# Worked Example: Editing a Nanobody against Probable RNA-Binding Protein 46

The target is probable RNA-binding protein 46, possibly a single domain of it. Residues in both chains are numbered sequentially from the first one shown.

Target sequence: MEGWEGPPPPRGCEVFVGKIPRDMYEDELVPVFQRAGKIYEFRLMMEFSGENRGYAFVMYTTREEAQNAIKMLNNYEIRPGKFIGVCVSLDNCRLFIGAIPKEKKKEEILEEMKKVTEGVVDVIVYPSATDKTKNRGFAFVEYESHRAAAMARRKLIPGTMLF

Starting nanobody sequence: EVQLVESGGGLVQTGDSLRLSCAASGSDGTFKYMAWFRQAPGKQRELVARVYSGLIPYYADFAKVRFTISRDTAKQTVYLQMSSLRPEDTAVYYCAVRLSGKWYWGQGTQVTVSS

Co-folded model of the target and the binder:
């Protein structure tokens, strides 16, 4: 949320939204979800082409607001004949990090992530199938809590340099 | 009538930074939804970044680390700060706004990144 200076919301504040018409964007979706509560973060998942992927994650500022969103908006008719699904988002303490130089090793990635984010527990790196000495260009960073992972996601979005 | 004027494109070298600007006009109110798209030769137009007023911006995966979208609401202007530019970022960059469920597009500004 722009202008929010407090910590990310606690566990249980995020909902998963499915069955979103592929040509909808935040201008149509955000006002609907704002009826349930104050939105901390709205993540509409996008295709390469610019259409959405049919789902979004909506993080509210309180658990009550997230539960209200499920109650109000599950099976809501977002367009004639089109009904969205809203349910509890599965908590995840892992953050996907892409665009990693393929020569970087687990230990190097772990050290860098500890420098730029807080609460890092581990890094999961998969070797390339064609060259076992290289990674696949991405890693997952495991955090001590959902809150720590949410903080890291927010901190790393606006032009943060990695590696 | 909605009008979008992009500026700030050009020829730069790998590793350089570039700031694109887009001034929007022709609406009774503020533009709440502003975005940047790009189109490389022979490829489909793709989203780079978008922002809805009051919310954290959304970025395509390739842009998450190197690019920053921002806006000046008073000037009705949206910016794209691009850093660590690479030859694969070469494209025409389009400013876009969404109003009443429709996209409005600028004419585009060329960004060319030499190796």
């Amino acid at each position: 949320m722009e202008g929010w200076e407090g910590p990310p919301p606690p566990r249980g504040c995020e909902v998963f939204v499915g069955k979103i018409p592929r040509d909808m964007y935040e201008d149509e979706l955000v006002p609907v979800f704002q009826r349930a509560g104050k939105i901390y973060e709205f993540r509409l998942m996008m295709e390469f082409s610019g259409e959405n992927r049919g789902y979004a994650f909506v993080m509210y500022t309180t658990r009550e607001e997230a539960q209200n969103a499920i109650k109000m908006l599950n099976n809501y008719e977002i367009r004639p004949g089109k009904f969205i699904g809203v349910c509890v988002s599965l908590d995840n303490c892992r953050l996907f990090i892409g665009a990693i130089p393929k020569e970087k090793k687990k230990e190097e990635i772990l050290e860098e992530m500890k420098k730029v984010t807080e609460g890092v527990v581990d890094v999961i790196v998969y070797p390339s199938a064609t060259d076992k000495t290289k990674n696949r260009g991405f890693a997952f960073v495991e955090y001590e809590s959902h809150r720590a992972a949410a903080m890291a996601r927010r901190k790393l979005i606006p032009g943060t340099m990695l590696f | 009538e909605v009008q979008l004027v992009e500026s700030g494109g050009g020829l730069v070298q790998t590793g350089d930074s570039l700031r694109l600007s887009c001034a929007a006009s022709g609406s009774d109110g503020t533009f709440k939804y502003m975005a940047w798209f790009r189109q490389a030769p022979g490829k489909q137009r793709e989203l780079v970044a978008r922002v809805y007023s009051g919310l954290i911006p959304y970025y395509a995966d390739f842009a998450k680390v190197r690019f920053t979208i921002s806006r000046d609401t008073a000037k009705q202007t949206v910016y794209l700060q691009m850093s660590s530019l690479r030859p694969e970022d070469t494209a025409v960059y389009y400013c876009a706004v969404r109003l009443s469920g429709k996209w409005y597009w600028g004419q585009g500004t060329q960004v060319t990144v030499s190796s």

All structures below, and every gain, loss or lack of change in binding, are computational estimates rather than measurements.

## 1. Y58D

Y58D, in CDR2, is predicted to render the binder more potent at binding the target than the baseline, here the starting design. In that design, the Y58 side chain hydrogen-bonds to the backbone of target M46 and packs against the same residue. D58 makes only slight contact with target L44 and M46. Elsewhere, binder L47 gains a backbone-to-backbone hydrogen bond with target F48, while binder Y33 loses its hydrogen bond to E26 and its packing on D27, and R50 loses its packing on E26. More contact is lost than gained, so the contacts do not explain the improvement. The mutant becomes the new baseline.

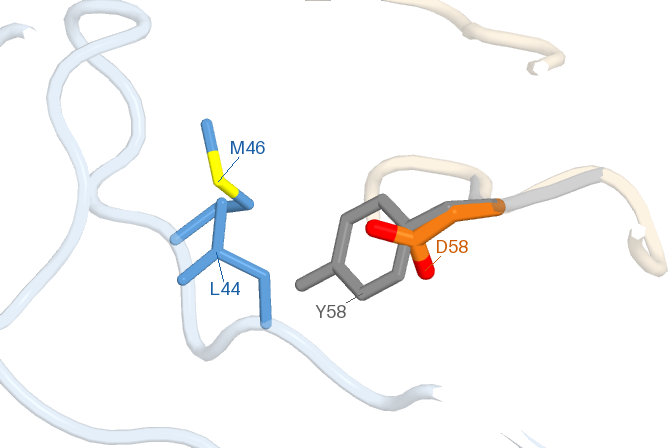
Y58D near target residues L44 and M46, with the old side chain in gray, the new one in orange and the target's residues in blue. Only one of the repeated predictions is pictured each time, with dashes for its possible hydrogen bonds; only those that persist from model to model count as bonds in the text.

## 2. Y59R/R98D

Once Y59R (CDR2) and R98D (CDR3) are introduced together, the binder becomes a far weaker one by prediction. Y59 has no steady contact with the target in the baseline. R98 does much more: it packs on target Y25 and D27 and forms salt bridges with D27 and E28. The mutant's modelled placement is too uncertain for new contacts to be read. A likely reason for the loss is charge, since D98 would put a negative group where the target is already negative. Y59R was not tested separately, however, so its share is unknown. The baseline stays as it was.

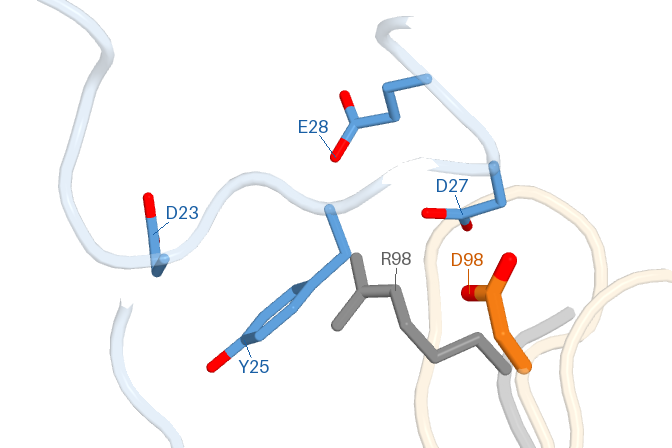
R98D near target residues D23, Y25, D27 and E28.

## 3. Y33Q

The predicted affinity conferred by Y33Q, in CDR1, trails that of the baseline by a wide margin. Y33 packs on target Y25 and E26. With Q33 the model gives no dependable placement, so there are no replacement contacts to describe. Glutamine is polar and has no aromatic ring, and this probably makes it a poor substitute against the ring of Y25. The edit stands alone, so the predicted loss belongs to it. The baseline is unchanged.

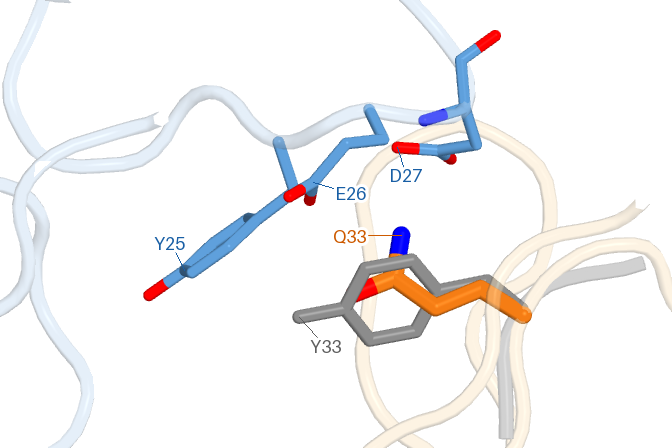
Y33Q near target residues Y25, E26 and D27.

## 4. I56Q/L99R

When I56Q (CDR2) and L99R (CDR3) were modeled together, the complex with the target was predicted to be stabilized. Neither I56 nor L99 has a steady contact in the baseline. In the mutant, Q56 packs on target M1 and R154, and R99 lightly touches D27. The backbone of binder G101 also gains a hydrogen bond to D27. Placing a positive charge near the acidic D27 may help, but the two edits were not separated, so neither can claim the gain. Both are carried forward into the new baseline.

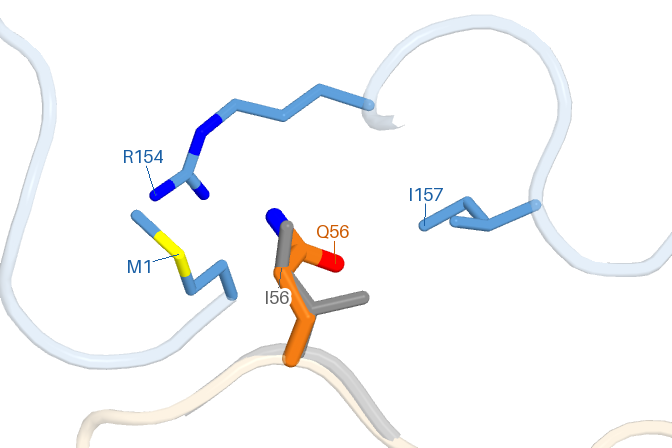
I56Q near target residues M1, R154 and I157.

## 5. Q56Y/W103M

Q56Y (CDR2) and W103M (CDR3) together are predicted to render the binder far less potent at binding the target than the baseline. Q56 packs on target M1 and R154, and W103 packs on target Y25. The mutant cannot be placed with any confidence, so the fate of these contacts is unclear. Methionine is hydrophobic but not aromatic, and losing the tryptophan ring beside Y25 may be costly. That remains a suggestion, because Q56Y changed at the same time. The baseline is retained.

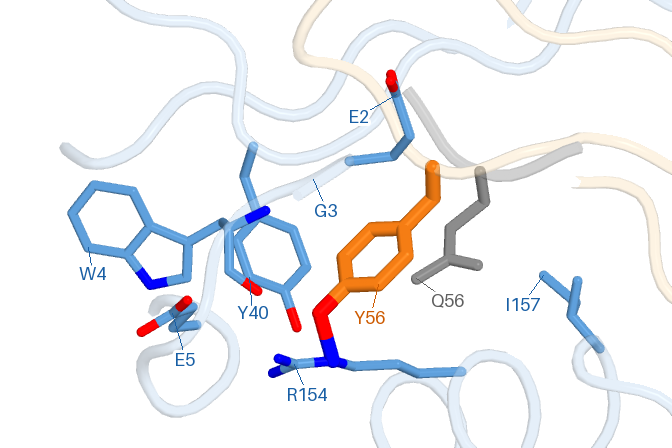
Q56Y near target residues E2, G3, W4, E5, Y40, R154 and I157.

## 6. S53E

Once S53E, in CDR2, is introduced, the binder is predicted to become neither tighter nor weaker. S53 only grazes target E2, and E53 has no steady contact at all. The one other change is that binder R98 now lies close to target R79, which carries the same charge. The likely reason for so small an effect is that the original side chain contributed little to begin with. The edit is not carried forward.

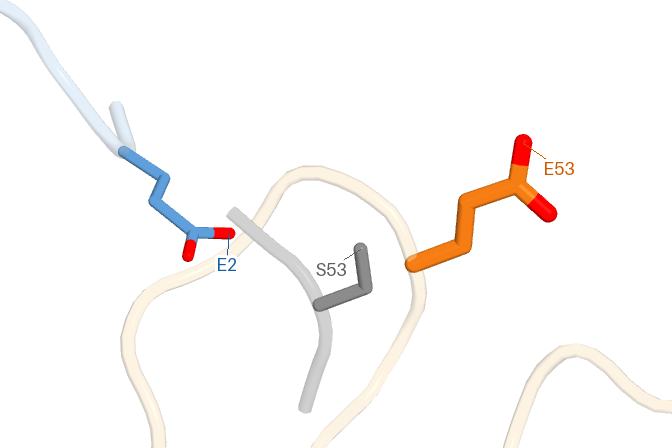
S53E near target residue E2.

## 7. G54Y/R98H

The predicted affinity conferred by G54Y (CDR2) and R98H (CDR3) trails that of the baseline by a wide margin. G54 offers a backbone hydrogen bond to target E2. Y54 instead packs on E2 and G3 and hydrogen-bonds to Q34. H98 still packs on target Y25 and D27 and hydrogen-bonds to D27, but the salt bridges that R98 made with D27 and E28 are gone. Binder L47 gains packing on M46, V65 loses its packing on M161, and G101 loses its backbone hydrogen bond to D27. Histidine is mostly uncharged at neutral pH, so weaker charge pairing is a plausible cause, though G54Y may share the blame. The baseline stands.

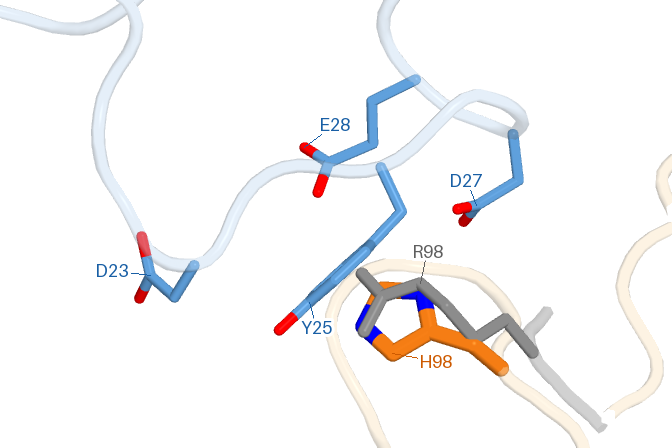
R98H near target residues D23, Y25, D27 and E28.

## 8. Y33F/S53E

When Y33F (CDR1) and S53E (CDR2) were modeled together, the complex was predicted to be stabilized. Y33 packs on target Y25 and E26; F33 packs on both and also on D27. S53 lightly touches E2, whereas E53 has no steady contact. Binder R50 gains packing on E26, Y52 on P31 and L55 on V30, while L47 loses its backbone hydrogen bond with F48 and L55 its packing on F42.

S53E alone was predicted to be neutral on this same baseline, so the gain points to Y33F, or to the two edits acting together. Phenylalanine keeps the aromatic ring and drops only the polar hydroxyl, which may suit packing here. Both edits enter the new baseline.

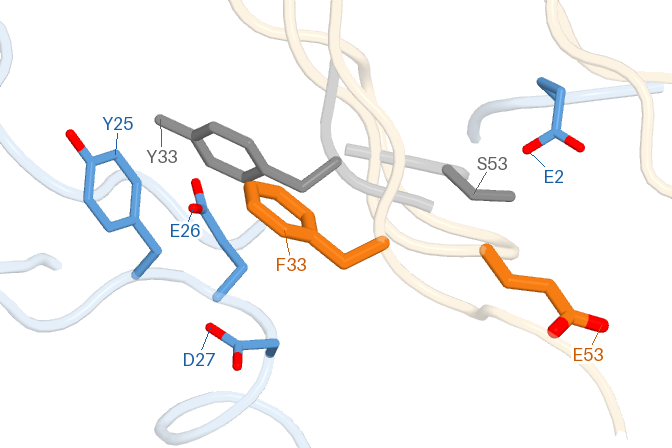
Y33F and S53E near target residues E2, Y25, E26 and D27.

## 9. R50P

R50P, in CDR2, is predicted to render the binder far less potent at binding the target than the baseline. R50 packs on target E26 and M46, forms a salt bridge with E26, and hydrogen-bonds through its side chain to the backbone of L44. With P50, no trustworthy placement emerges. Proline has no charge with which to answer E26, a likely reason for the loss. The baseline does not change.

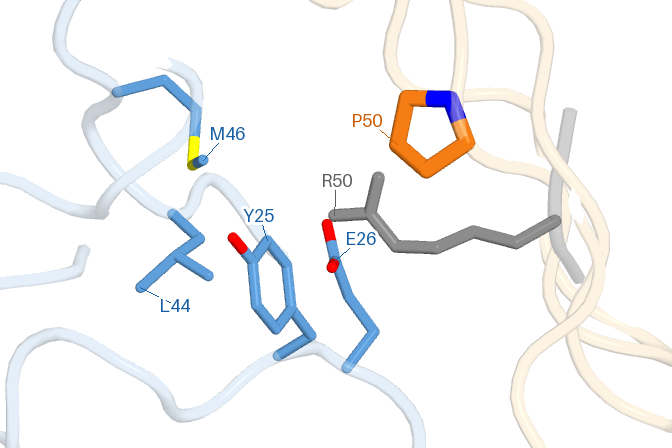
R50P near target residues Y25, E26, L44 and M46.

## 10. G101A

Once G101A, in CDR3, is introduced, the binder is predicted to become a much weaker one. The backbone hydrogen bond from G101 to target D27 survives in A101, which also packs on E28. Binder E46 gains packing on F48, but Y52 loses its packing on P31, and S100 loses its own backbone hydrogen bond to D27. Alanine adds just one methyl group, so even that much bulk may be unwelcome here. The baseline is kept.

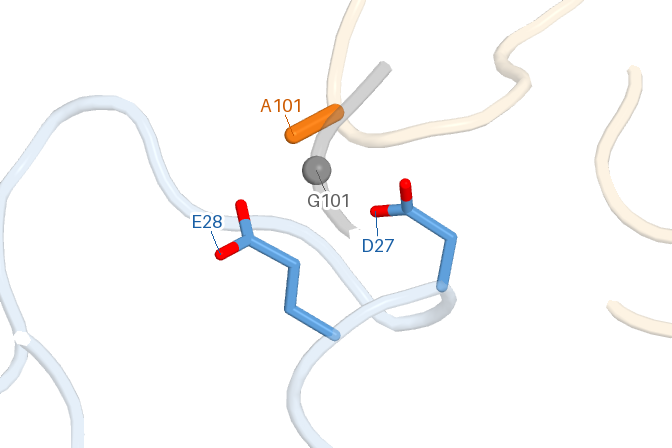
G101A near target residues D27 and E28.

## 11. F33R/G54V

The predicted affinity conferred by F33R (CDR1) and G54V (CDR2) falls far short of the baseline's. F33 packs on target Y25, E26 and D27, while G54 only brushes E2 and G3. The mutant has no reliable modelled placement. Arginine could in principle pair with the acidic E26 and D27, but it lacks an aromatic ring, which may matter more beside Y25. G54V changed too, so the loss cannot be assigned to either edit. The baseline remains in place.

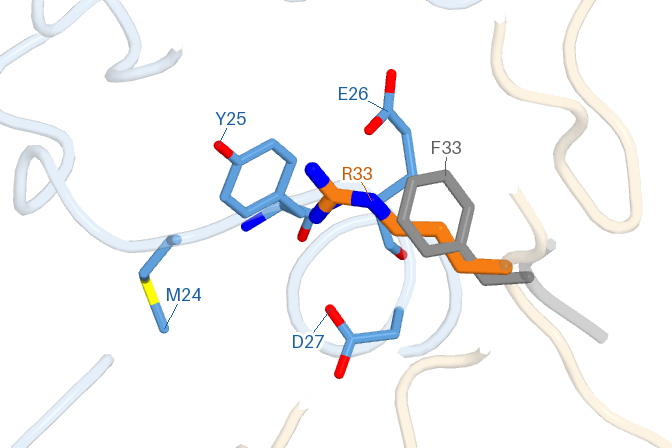
F33R near target residues M24, Y25, E26 and D27.

## 12. Y52G/S100E

When Y52G (CDR2) and S100E (CDR3) were modeled together, the complex was predicted to be strongly destabilized. Y52 packs on target E26, D27, V30 and P31, and the backbone of S100 hydrogen-bonds to D27. No confident arrangement of the mutant is available for comparison. Glycine has no side chain with which to cover those four residues, which probably hurts. S100E may contribute as well, and the pair does not tell them apart. The baseline is unaltered.

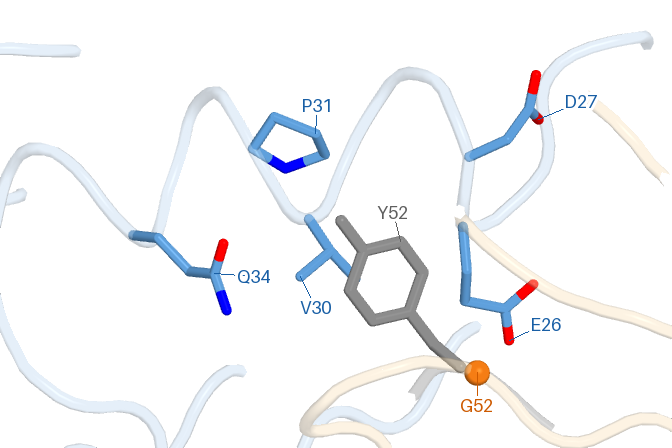
Y52G near target residues E26, D27, V30, P31 and Q34.

## 13. Q56H/G101Y

Q56H (CDR2) and G101Y (CDR3) together are predicted to render the binder far less potent at binding the target than the baseline. Q56 now only skims target R154, whereas H56 packs on W4 and R154 and hydrogen-bonds to R154. Y101 packs on E28 but loses the backbone hydrogen bond that G101 makes to D27. Binder E46 gains packing on F48 and L47 on M46; Y52 loses its packing on P31, and S100 its backbone hydrogen bond to D27. Bulk at position 101 is a reasonable suspect, since G101A alone was also predicted to be far worse. The effect of Q56H itself stays unresolved. The baseline holds.

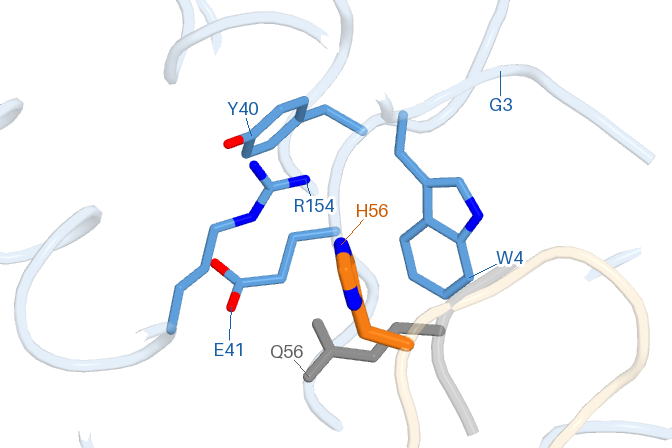
Q56H near target residues G3, W4, Y40, E41 and R154.

## 14. R50Y/G101A

Once R50Y (CDR2) and G101A (CDR3) are introduced, the binder is predicted to become a much weaker one. Y50 keeps the packing on target E26 and M46 and hydrogen-bonds to E26, but it loses R50's salt bridge with E26 and hydrogen bond to the backbone of L44. A101 keeps its backbone hydrogen bond to D27 and packs on E28. Around them, G54 gains a backbone-to-backbone hydrogen bond with E2, and L55 trades packing on V30 for packing on E26 and F42. F33 loses its packing on E26, and Y52 its packing on P31.

G101A alone was already predicted to be far worse on this baseline, so it could account for the loss, and the effect of R50Y cannot be read. The baseline persists.

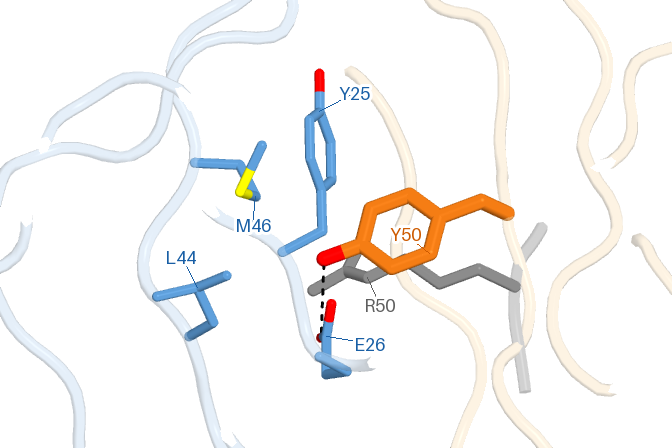
R50Y near target residues Y25, E26, L44 and M46.

## 15. F33Y/R98N

The predicted affinity conferred by F33Y (CDR1) and R98N (CDR3) trails that of the baseline by a wide margin. F33 packs on target Y25, E26 and D27. R98 packs on Y25 and D27, forms salt bridges with D27 and E28, and hydrogen-bonds through its side chain to the backbone of D23, despite sitting near the like-charged R79. The mutant cannot be placed confidently. Asparagine is uncharged, so it cannot replace those salt bridges, a probable source of the loss. F33Y restores an earlier residue, but its share was not isolated. The baseline carries on.

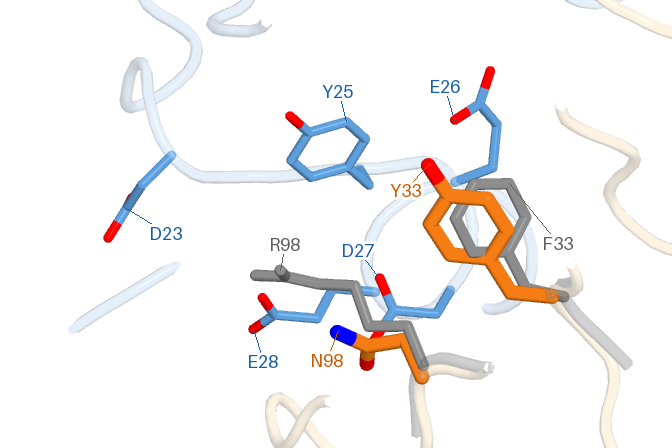
F33Y and R98N near target residues D23, Y25, E26, D27 and E28.

## 16. R50K/E53R

When R50K and E53R, both in CDR2, were modeled together, the complex was predicted to be destabilized, though not drastically. K50 keeps the packing on target E26 and M46 and the salt bridge with E26, but not R50's side-chain hydrogen bond to the backbone of L44. Neither E53 nor R53 has a steady contact. The missing hydrogen bond may explain the loss, although E53R was not tested alone. The baseline stays.

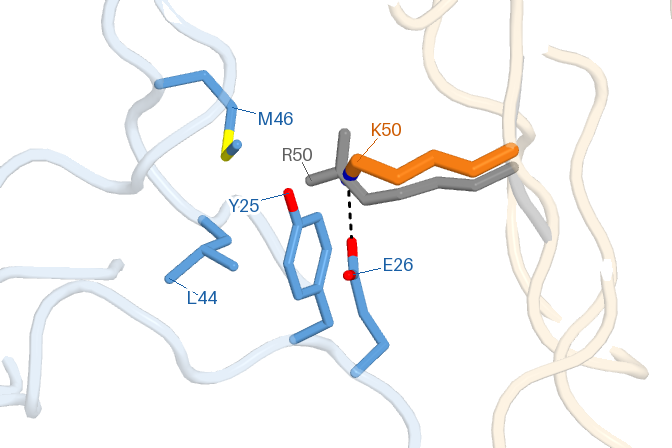
R50K near target residues Y25, E26, L44 and M46.

## 17. S100N

S100N, in CDR3, is predicted to render the binder about as potent at binding the target as the baseline. Both S100 and N100 make a backbone hydrogen bond to target D27. That contact does not depend on the side chain, which probably explains why the swap matters so little. The edit is not carried forward.

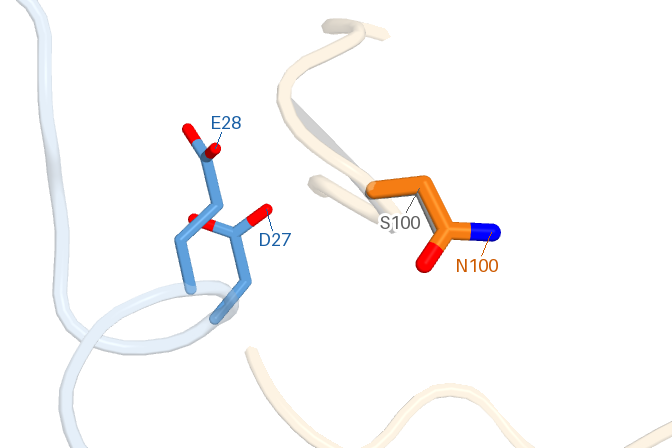
S100N near target residues D27 and E28.

## 18. Y52I/S100D

Once Y52I (CDR2) and S100D (CDR3) are introduced, the binder is predicted to become a much weaker one. Y52 packs on target E26, D27, V30 and P31; I52 packs on E26 alone. D100 has no steady contact, so the backbone hydrogen bond from S100 to D27 is gone. The whole pose shifts: L55 gains packing on E26 and F42, F33 loses D27, and R50 loses both its packing on E26 and its hydrogen bond to the backbone of L44. Isoleucine is smaller than tyrosine and not aromatic, which may explain its reduced coverage, but S100D could also be responsible. The baseline is not replaced.

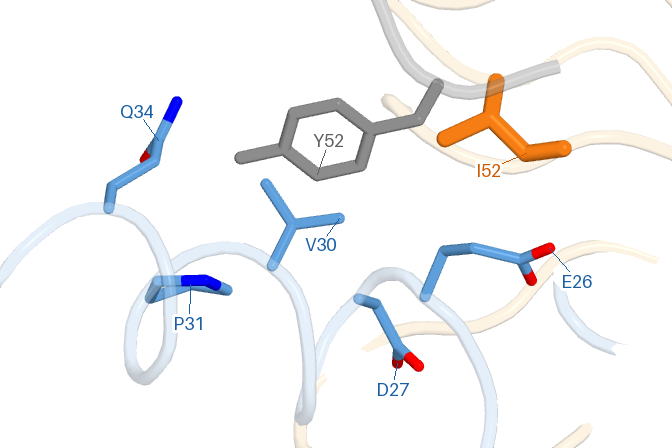
Y52I near target residues E26, D27, V30, P31 and Q34.

## The final design

The best design overall is the Y33F/S53E mutant, which also carries Y58D, I56Q and L99R. It is predicted to bind far better than the starting nanobody, and its modelled interface is held with moderate confidence.

Final nanobody sequence: EVQLVESGGGLVQTGDSLRLSCAASGSDGTFKFMAWFRQAPGKQRELVARVYEGLQPDYADFAKVRFTISRDTAKQTVYLQMSSLRPEDTAVYYCAVRRSGKWYWGQGTQVTVSS

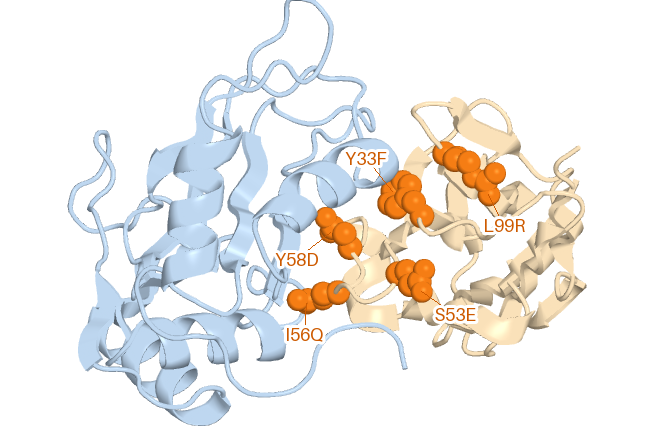
The whole final complex, with the target in pale blue, the binder in pale orange and the side chains that differ from the start as orange spheres.

## What this target wants from a binder

The predictions favor a binder that presents aromatic rings and positive charge to the target's stretch from D23 to E28, which is rich in acidic residues around Y25.

At position 33, they favor an aromatic residue, with phenylalanine in the best design; glutamine alone is predicted to fail badly. At position 50, they favor arginine, which pairs with E26 and reaches the backbone of L44. Proline alone is strongly disfavored, and lysine, tested beside another edit, also loses ground.

Arginine at 98, tyrosine at 52 and tryptophan at 103 look valuable, since every mutant that replaced one of them is predicted to be far worse. Each was changed only alongside another edit, so this evidence is less direct. At 98, the sensible course is to keep the positive charge facing D27 and E28.

Position 101 favors glycine: alanine alone is predicted to be very costly. Position 100 tolerates asparagine in place of serine, but acidic residues there appeared only in pairs that failed. Position 53 accepts serine or glutamate equally well.

Aspartate at 58 is favored even though it lies near the like-charged E26, and the contacts do not show why. Glutamine at 56 and arginine at 99 are favored as a pair, with their separate contributions unknown.